# Fitting a helical minibinder to a TipAS antibiotic-recognition domain

How do you cover a patch of aromatic and aliphatic side chains when charged and polar groups lie right beside it? Burying the oily part is favorable, but any polar group buried along with it gives up water and needs a new partner. That is the problem posed by our target, a TipAS antibiotic-recognition domain-containing protein from Nonomuraea.

Here is the target: MSANLNLTPEDRAELFGDFDPDAHAAEAEQRWGGSPAWTESTNRASSYTKEDWRRFMAEAADISARMADAMRSGAPADGDLAMDLVEEHRAHITRWCYTCTYEIHRGLGDMYVSDPRFTTTIDATSPGLATYFQAAIAANATRHNA

And here is the starting minibinder, 89 residues long: MRRRKEELKEELEFLEREYGNESPFYRAFFKVIRLFLKEIEETDDDDEIRRILENLLFFVEAEQIEMQDDEEFVRVADIIIEILEEFLS

This is the structural model for those sequences.
């Protein structure tokens, strides 16, 4: 049972990191030879174009880059700078994905440090970033009584 | 809708009992699922329940993509997706 994001396997690979030249060739034919895969969707993710997903990812990467800058400058994870950045992160998820409450956001932070596949990806921006992110998320949730 | 909501909770809680303590990832993953289920418990509005479950579906699908090389988790996520899609159909 595949994910119901109304994306072709090629689009999922391109957006989410499994690059395959043959998959891209199939995507190109599908896009220019017929309708987009998700034009009739009723849920939020199904209505997003490939450009929407790229913008979503670019904005997320910008938040991560600014978090890494804060960490490298020595800003504490429980300081206002780091907490305000993860508040932006929470708002970004809410805008694009699902209502990210402070309790859910804590859960995501716990997931980021729970498995090397998350941790390695986040730390590619800067070593230690996943732990810094998780700590800032927890502090921000506490700041908002969660 | 109330009976279906209760059946959904029972199915997801069963999966949590089966897999929820296998790793820190599974524990964190099912903690997030429980938070979505808590939101469903707090409303009787069918449209709100549908919206929350669509949000949960998005979450599970996103995590399945991220963990796509973990064959066991992909199967667990597929079961959850099927349960949610059946409810939403």
């Amino acid at each position: 049972m595949s994910a119901n994001l109304n994306l072709t396997p090629e689009d999922r690979a391109e957006l989410f990191g499994d690059f395959d030249p043959d998959a891209h060739a199939a995507e190109a034919e599908q896009r220019w030879g017929g309708s987009p895969a998700w034009t009739e969707s009723t849920n939020r993710a199904s209505s997003y174009t490939k450009e929407d997903w790229r913008r979503f990812m670019a904005e997320a990467a910008d938040i991560s880059a600014r978090m890494a800058d804060a960490m490298r400058s020595g800003a504490p994870a429980d300081g206002d700078l780091a907490m305000d950045l993860v508040e932006e992160h929470r708002a970004h998820i809410t805008r694009w994905c699902y209502t990210c409450t402070y309790e859910i956001h804590r859960g995501l932070g716990d997931m980021y440090v729970s498995d090397p596949r998350f941790t390695t990806t986040i730390d590619a921006t800067s070593p230690g970033l996943a732990t810094y992110f998780q700590a800032a998320i927890a502090a921000n949730a506490t700041r908002h009584n969660a | 809708m109330r009976r279906r909501k209760e059946e959904l909770k029972e199915e997801l809680e069963f999966l949590e009992r089966e897999y929820g303590n296998e790793s820190p990832f599974y524990r964190a993953f099912f903690k997030v699922i429980r938070l979505f289920l808590k939101e469903i418990e707090e409303t009787d509005d069918d449209d709100e329940i549908r919206r929350i479950l669509e949000n949960l579906l998005f979450f599970v699908e996103a995590e399945q993509i991220e963990m796509q090389d973990d064959e066991e988790f992909v199967r667990v996520a597929d079961i959850i997706i099927e349960i949610l899609e059946e409810f939403l159909s």

Every structure and binding outcome here comes from computation, not experiment.

At the outset, the binder works mainly through its second and third helices. From helix 2, Phe25 lies against the target's Met111 and Phe118, and Phe36 against its Tyr98 and Ile104. From helix 3, Phe58 and Phe59 extend that nonpolar face. Nearby, binder Lys31 forms a salt bridge with target Asp110.

A script chooses the mutations, and each trial applies them to the best design so far, which we will call the incumbent.

## 1. Leu35→Tyr/Phe58→Met

We begin with Leu35→Tyr/Phe58→Met, and the result is predicted to be a far looser binder than the incumbent. In helix 2, tyrosine keeps the leucine's target neighbors, Glu103 and Ile104. In helix 3, Phe58 rests on the target's Ala45 and Cys97, whereas methionine meets Cys97 and Tyr98. The whole binder shifts, and its Asn55 gains a hydrogen bond to target Thr99.

Tyrosine may be too bulky, or the ring at 58 may be missed, but this trial cannot separate the two. We keep the starting design.

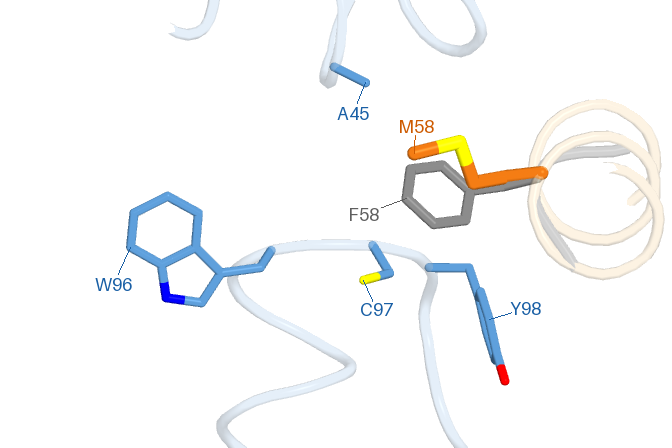
Phe58→Met near target Ala45, Trp96, Cys97 and Tyr98, with the old binder laid onto the new pose, the old side chain gray, the new one orange and target residues blue. Throughout, dashed lines are the polar contacts of just the one model drawn; the text counts only contacts that most of the models share.

## 2. Ile83→Val

Ile83→Val in the binder is expected to leave affinity for the target about intact. This helix 4 position makes no lasting contact with the target before or after, so trimming away a carbon presumably goes unnoticed at the interface. The incumbent stays.

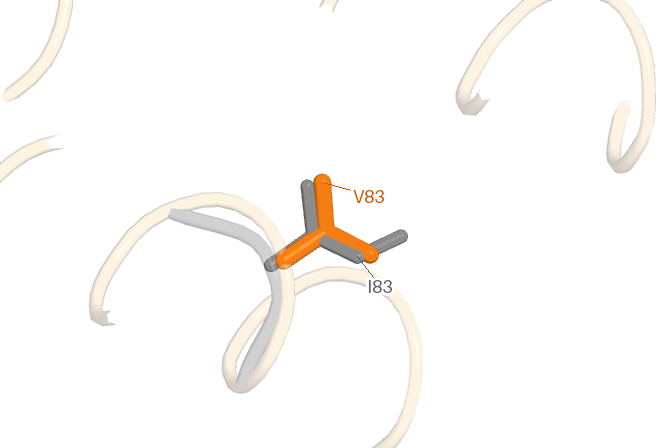
Ile83→Val, with the old binder superimposed on the new pose and no target residue near enough to draw.

## 3. Leu57→Glu/Glu61→Lys

The Leu57→Glu/Glu61→Lys change seems to help predicted binding. Both positions are in helix 3, where Leu57 has no stable partner and Glu61 only grazes target Ala3. Afterward, Glu57 brushes the target's Ala37, Ser41 and Asn43, while Lys61 lies against its Trp38 and hydrogen-bonds to Ser41. The binder also repositions, bringing its Glu85 against target Ala37.

Lysine plausibly suits this target loop, offering a hydrocarbon stem to the tryptophan and a hydrogen-bond donor to the serine. Still, the credit belongs to the pair, and both mutations go forward.

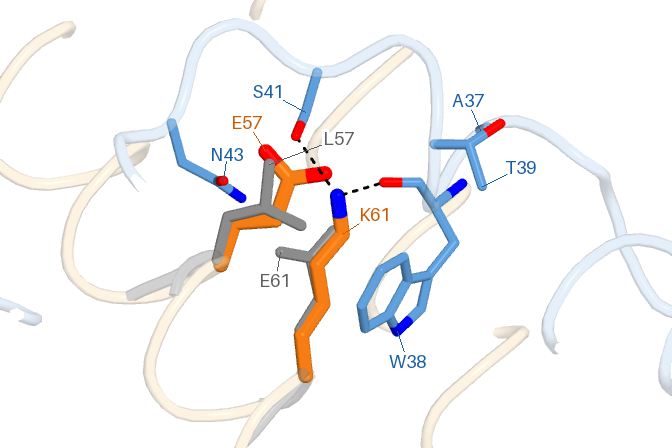
Leu57→Glu/Glu61→Lys beside target Ala37, Trp38, Thr39, Ser41 and Asn43, with the old binder overlaid on the new pose.

## 4. Phe36→Tyr/Glu85→Asp

On this prediction, Phe36→Tyr/Glu85→Asp would make binding much weaker. Binder Phe36 touches both Tyr98 and Ile104 of the target, and tyrosine retains only Ile104. In helix 4, Glu85 sits against target Ala37 and Ser41, while the shorter aspartate hardly reaches Ala37 and Trp38.

A hydroxyl in a nonpolar spot could be costly, and so could the lost reach. We cannot say which matters more, and neither mutation is kept.

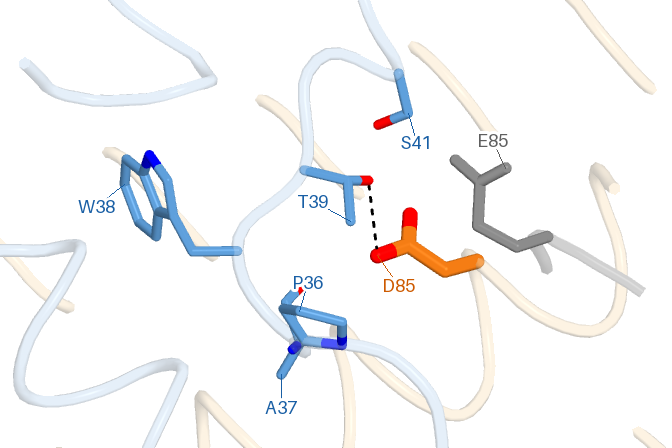
Glu85→Asp beside target Pro36, Ala37, Trp38, Thr39 and Ser41.

## 5. Phe25→Ala

With Phe25→Ala introduced, the modelled affinity falls. The ring in helix 2 covers the target's Met111 and Phe118, and alanine gives up both, touching Asp115 instead. Elsewhere, binder Ala28 loses target Asp110, and binder Asp70 loses its packing against target Arg117.

Methionine and phenylalanine make good partners for an aromatic ring, and a methyl group is probably too small to replace it. Phe25 stays.

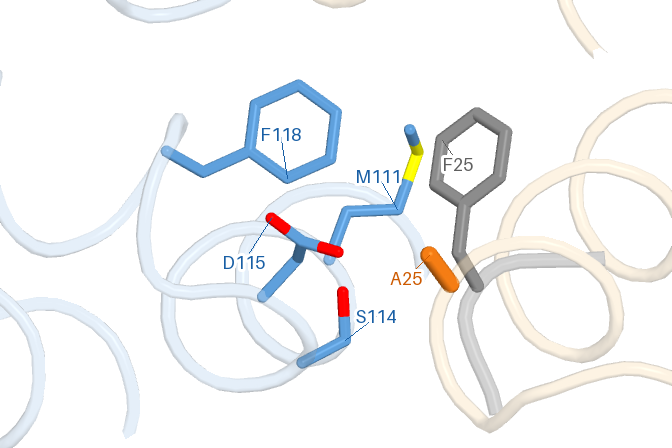
Phe25→Ala among target Met111, Ser114, Asp115 and Phe118.

## 6. Phe36→Met

Now it is Phe36→Met that we evaluate, and the computed result is a far looser binder than the incumbent. Methionine still meets the target's Tyr98 and Ile104. Binder Phe58, however, loses its contact with Tyr98, while binder Arg51 gains a hydrogen bond to target Thr99.

Those contacts hardly explain so large a loss. This time position 36 changes alone, so we can infer that being hydrophobic is not enough. A flat, rigid ring without a hydroxyl may be what fits, which would agree with trial 4. We keep Phe36.

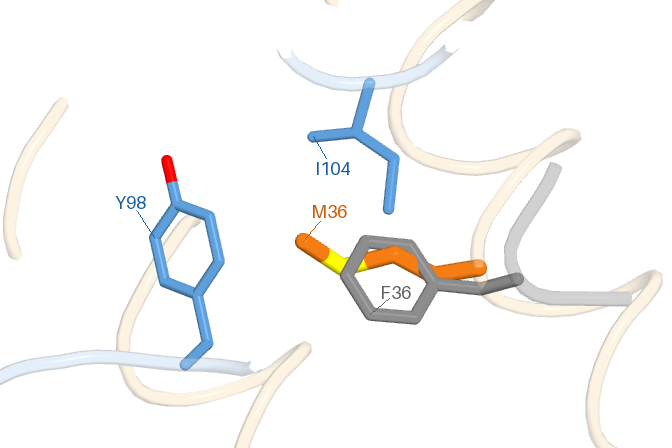
Phe36→Met against target Tyr98 and Ile104.

## 7. Asn55→Asp

Asn55→Asp is expected to raise affinity for the target. In helix 3, the asparagine simply leans on target Tyr98. Aspartate preserves that contact and adds a salt bridge to the target's Arg44 and a hydrogen bond to the backbone of its Thr99. Farther off, binder Val74 picks up target Phe19.

Notice how little the shape changes. The likely benefit is chemical, since a carboxylate can pair with arginine while accepting a hydrogen bond from a backbone amide. Asp55 joins the incumbent.

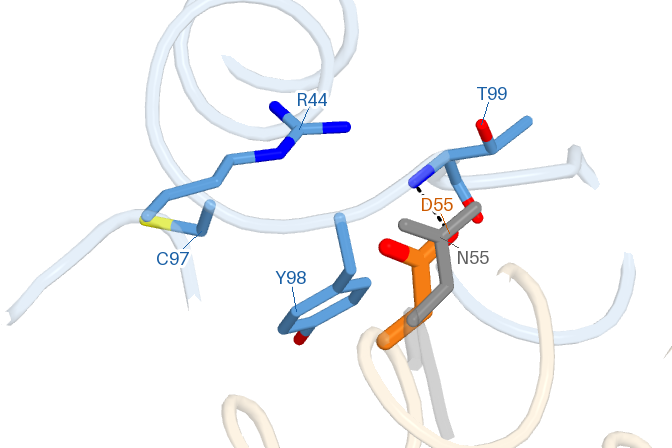
Asn55→Asp with target Arg44, Cys97, Tyr98 and Thr99.

## 8. Glu82→Gln

The Glu82→Gln change seems to do next to nothing to predicted binding. From helix 4, the glutamate lies along the target's Gly34 and Ser35 and hydrogen-bonds to their backbone. Glutamine holds no steady contact, and binder Asp78 also parts from target Ala28.

Perhaps these hydrogen bonds are worth little more than the ones water would supply. The incumbent is unchanged.

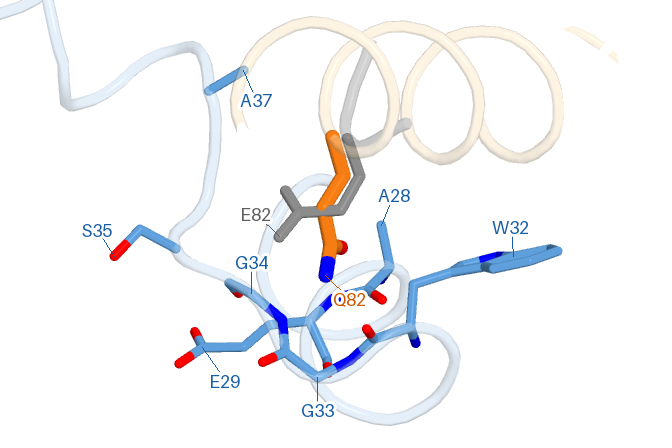
Glu82→Gln near target Ala28, Trp32, Gly34 and Ser35.

## 9. Glu39→Ile

On this prediction, Glu39→Ile would make binding little different. Either side chain, here in helix 2, only skims the target's Thr101 and Ile104. Other contacts are traded: binder Arg75 gains target Trp32, for example, while binder Val74 loses target Phe19 and His24.

Extra hydrophobicity apparently buys little where the side chain scarcely reaches the target. We retain Glu39.

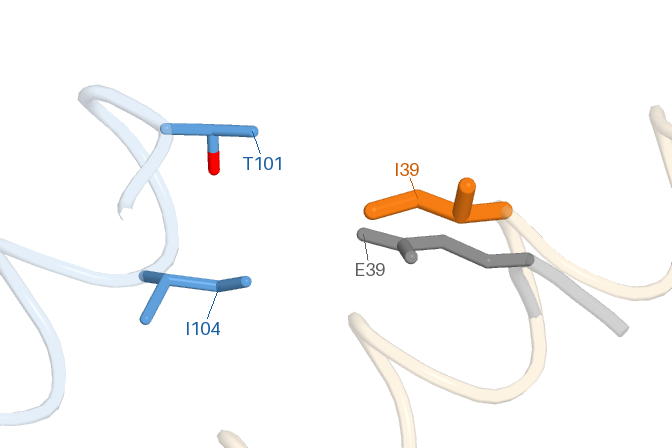
Glu39→Ile near target Thr101 and Ile104.

## 10. Asp55→Asn/Ile79→Leu

With Asp55→Asn/Ile79→Leu introduced, the computed affinity drops. Asparagine still touches target Tyr98, but the salt bridge to Arg44 and the backbone hydrogen bond to Thr99 disappear. In helix 4, leucine loses the contact that Ile79 makes with target Trp32. New hydrogen bonds, from binder Lys61 to the backbone of target Trp38 and from binder Gln64 to target His24, evidently do not compensate.

Given trial 7, losing the carboxylate is the natural suspect, although position 79 may contribute. Neither mutation goes forward.

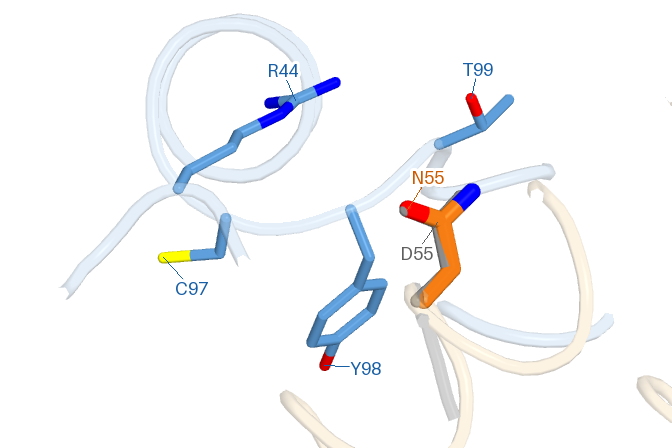
Asp55→Asn with target Arg44, Cys97, Tyr98 and Thr99.

## 11. Phe58→Met/Ile79→Met

Here we evaluate Phe58→Met/Ile79→Met, and the design is predicted to bind about as tightly as the incumbent. Met58 keeps the phenylalanine's contacts with target Ala45, Cys97 and Tyr98, though not Arg44. Met79 lets go of target Trp32. Meanwhile, binder Gln64 and Asp78 gain hydrogen bonds to target His24, as does binder Asp55 to target Thr99.

So methionine at 58 and the loss of the Trp32 contact can be tolerated, at least together. That turns suspicion toward Tyr35 in trial 1, although the background differs, and further toward Asn55 in trial 10. The incumbent stands.

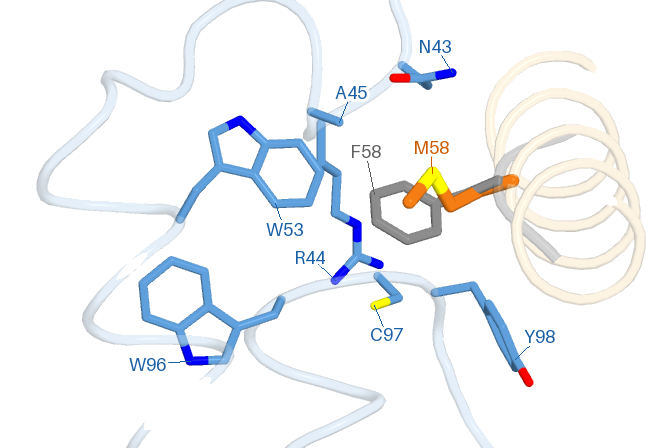
Phe58→Met among target Arg44, Ala45, Trp53, Trp96, Cys97 and Tyr98.

## 12. Val74→Thr

Val74→Thr is expected to leave affinity essentially intact. The valine in helix 4 touches the target's Phe19 and His24, while threonine, similar in shape but polar, holds neither. Binder Gln64 loses a hydrogen bond to target Trp38, and binder Ile65 gains target Met1.

The valine's contacts appear dispensable, or else the rearrangement offsets their loss. We stay with Val74.

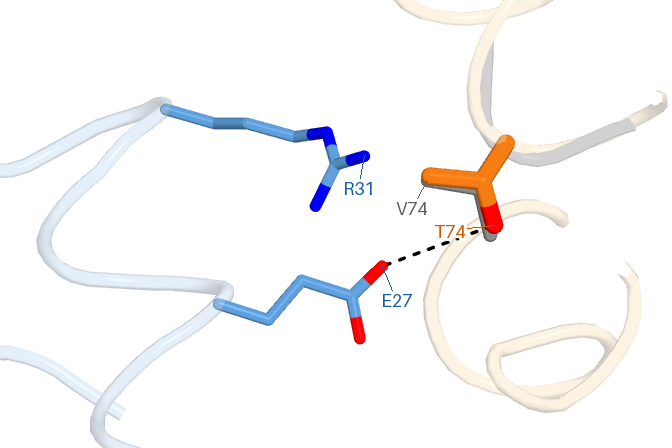
Val74→Thr near target Glu27 and Arg31, with the old binder overlaid on the new pose.

## 13. Asp70→Tyr

The Asp70→Tyr change seems, in the model, to help binding. Position 70 lies in the loop between helices 3 and 4. In the incumbent, the aspartate makes only glancing contact with target Arg117, despite forming a salt bridge with it in the starting design. Tyrosine settles against that arginine, while binder Val74 loses target Phe19.

Arginine has a flat guanidinium group and a hydrocarbon stem, and either can lie against a ring. That packing probably offers more than an opposite charge that is poorly engaged. Tyr70 is carried forward.

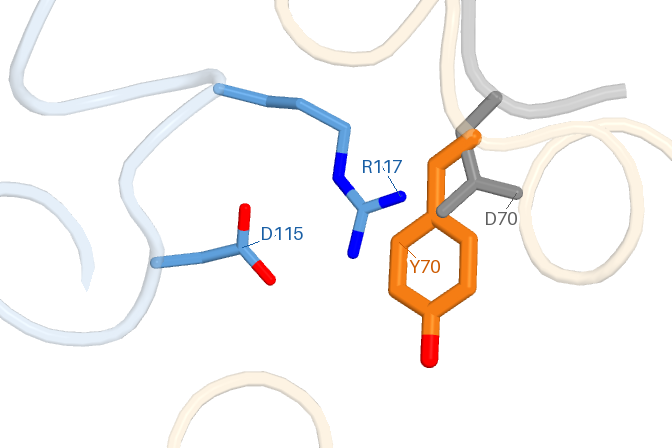
Asp70→Tyr beside target Asp115 and Arg117.

## 14. Phe29→Tyr/Glu54→Ile

On this prediction, Phe29→Tyr/Glu54→Ile would leave binding much the same. In helix 2, either ring rests on target Met111. In helix 3, isoleucine meets target Asn43 as glutamate does. Binder Arg75 loses its packing against target Arg31.

Both positions keep their partners and seem tolerant, unless opposing effects cancel. The incumbent remains.

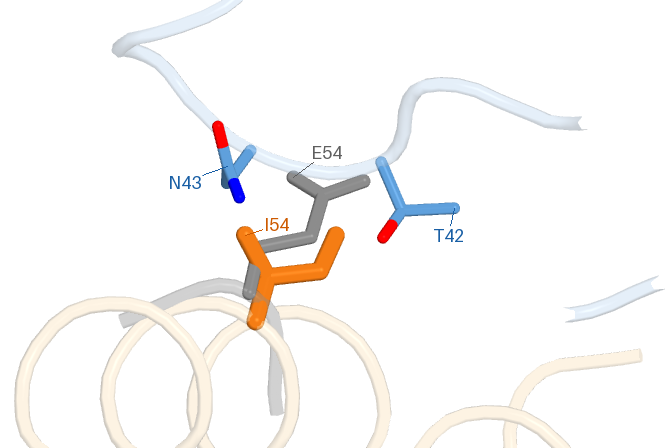
Glu54→Ile beside target Thr42 and Asn43.

## 15. Ile65→Val

With Ile65→Val introduced, predicted affinity holds roughly steady. The isoleucine in helix 3 contacts the target's Met1, Phe16 and Phe19, whereas valine contacts Trp32. Binder Arg75 also moves away from target Arg31, ending both their packing and a close approach of positive charges.

One nonpolar contact may simply be standing in for another. We keep Ile65.

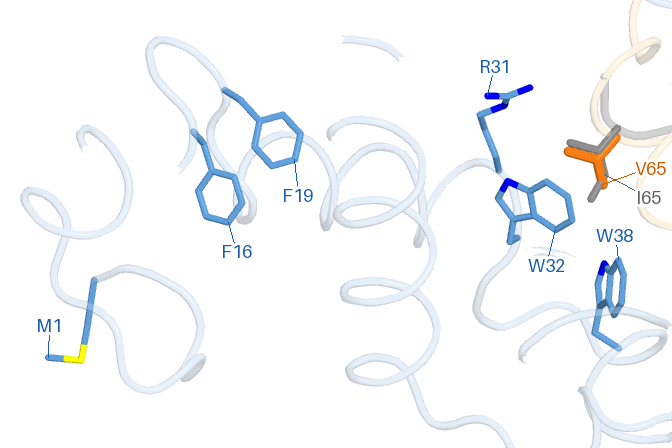
Ile65→Val among target Met1, Phe16, Phe19, Arg31, Trp32 and Trp38.

## 16. Phe25→Ser

We turn to Phe25→Ser, which gives a looser predicted binder than the incumbent. Like alanine in trial 5, serine abandons the target's Met111 and Phe118 and touches Asp115.

A small polar residue and a small nonpolar one fare alike, so the missing ring is the likeliest common cause. Phe25 is retained.

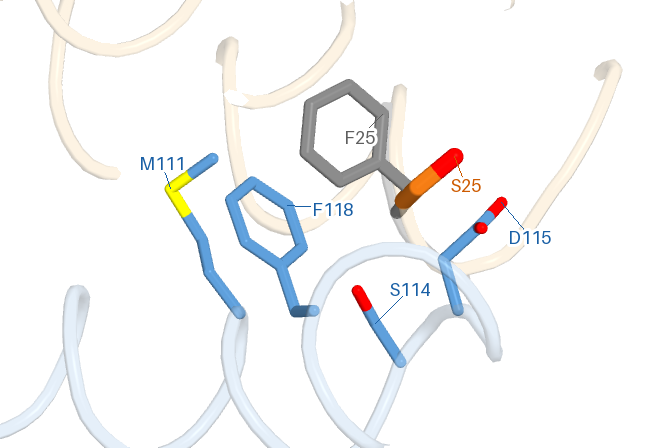
Phe25→Ser among target Met111, Ser114, Asp115 and Phe118.

## What the target asks of a binder

The best design overall comes from trial 13. It carries Asn55→Asp/Leu57→Glu/Glu61→Lys/Asp70→Tyr, its interface is modelled with confidence, and its predicted binding is far better than that of the start.

Its sequence is: MRRRKEELKEELEFLEREYGNESPFYRAFFKVIRLFLKEIEETDDDDEIRRILEDLEFFVKAEQIEMQDYEEFVRVADIIIEILEEFLS

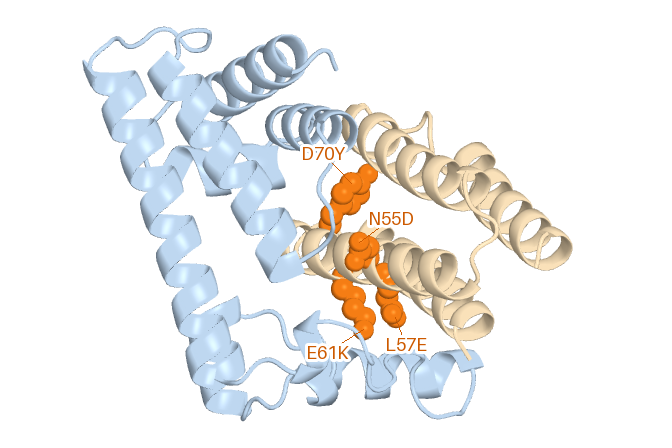
The whole final complex, with the target pale blue, the binder pale orange and the side chains that differ from the start as orange spheres.

The predictions favor an aromatic core, with binder Phe25 against the target's Met111 and Phe118, and binder Phe36 against its Tyr98 and Ile104. The binder's Leu35, Phe58 and Phe59 complete that face, although 58 can accept methionine in at least one setting and 59 is untested.

Around the core, they favor side chains matched to particular neighbors: a carboxylate at 55 for the target's Arg44 and Thr99 backbone, and a tyrosine at 70 for its Arg117. They also favor Glu57 and Lys61 as a pair, with the lysine ending up against target Met1 and Trp38.

They disfavor small residues at binder position 25, methionine at 36 and the neutral amide at 55. Tyrosine at 35 or 36 and aspartate at 85 also deserve caution, though each is tested only alongside another mutation. The substitutions tried at 29, 39, 54, 65, 74, 82 and 83 make little difference. On these predictions, a binder does best by preserving its central phenylalanines and giving the surrounding target residues partners that can reach them.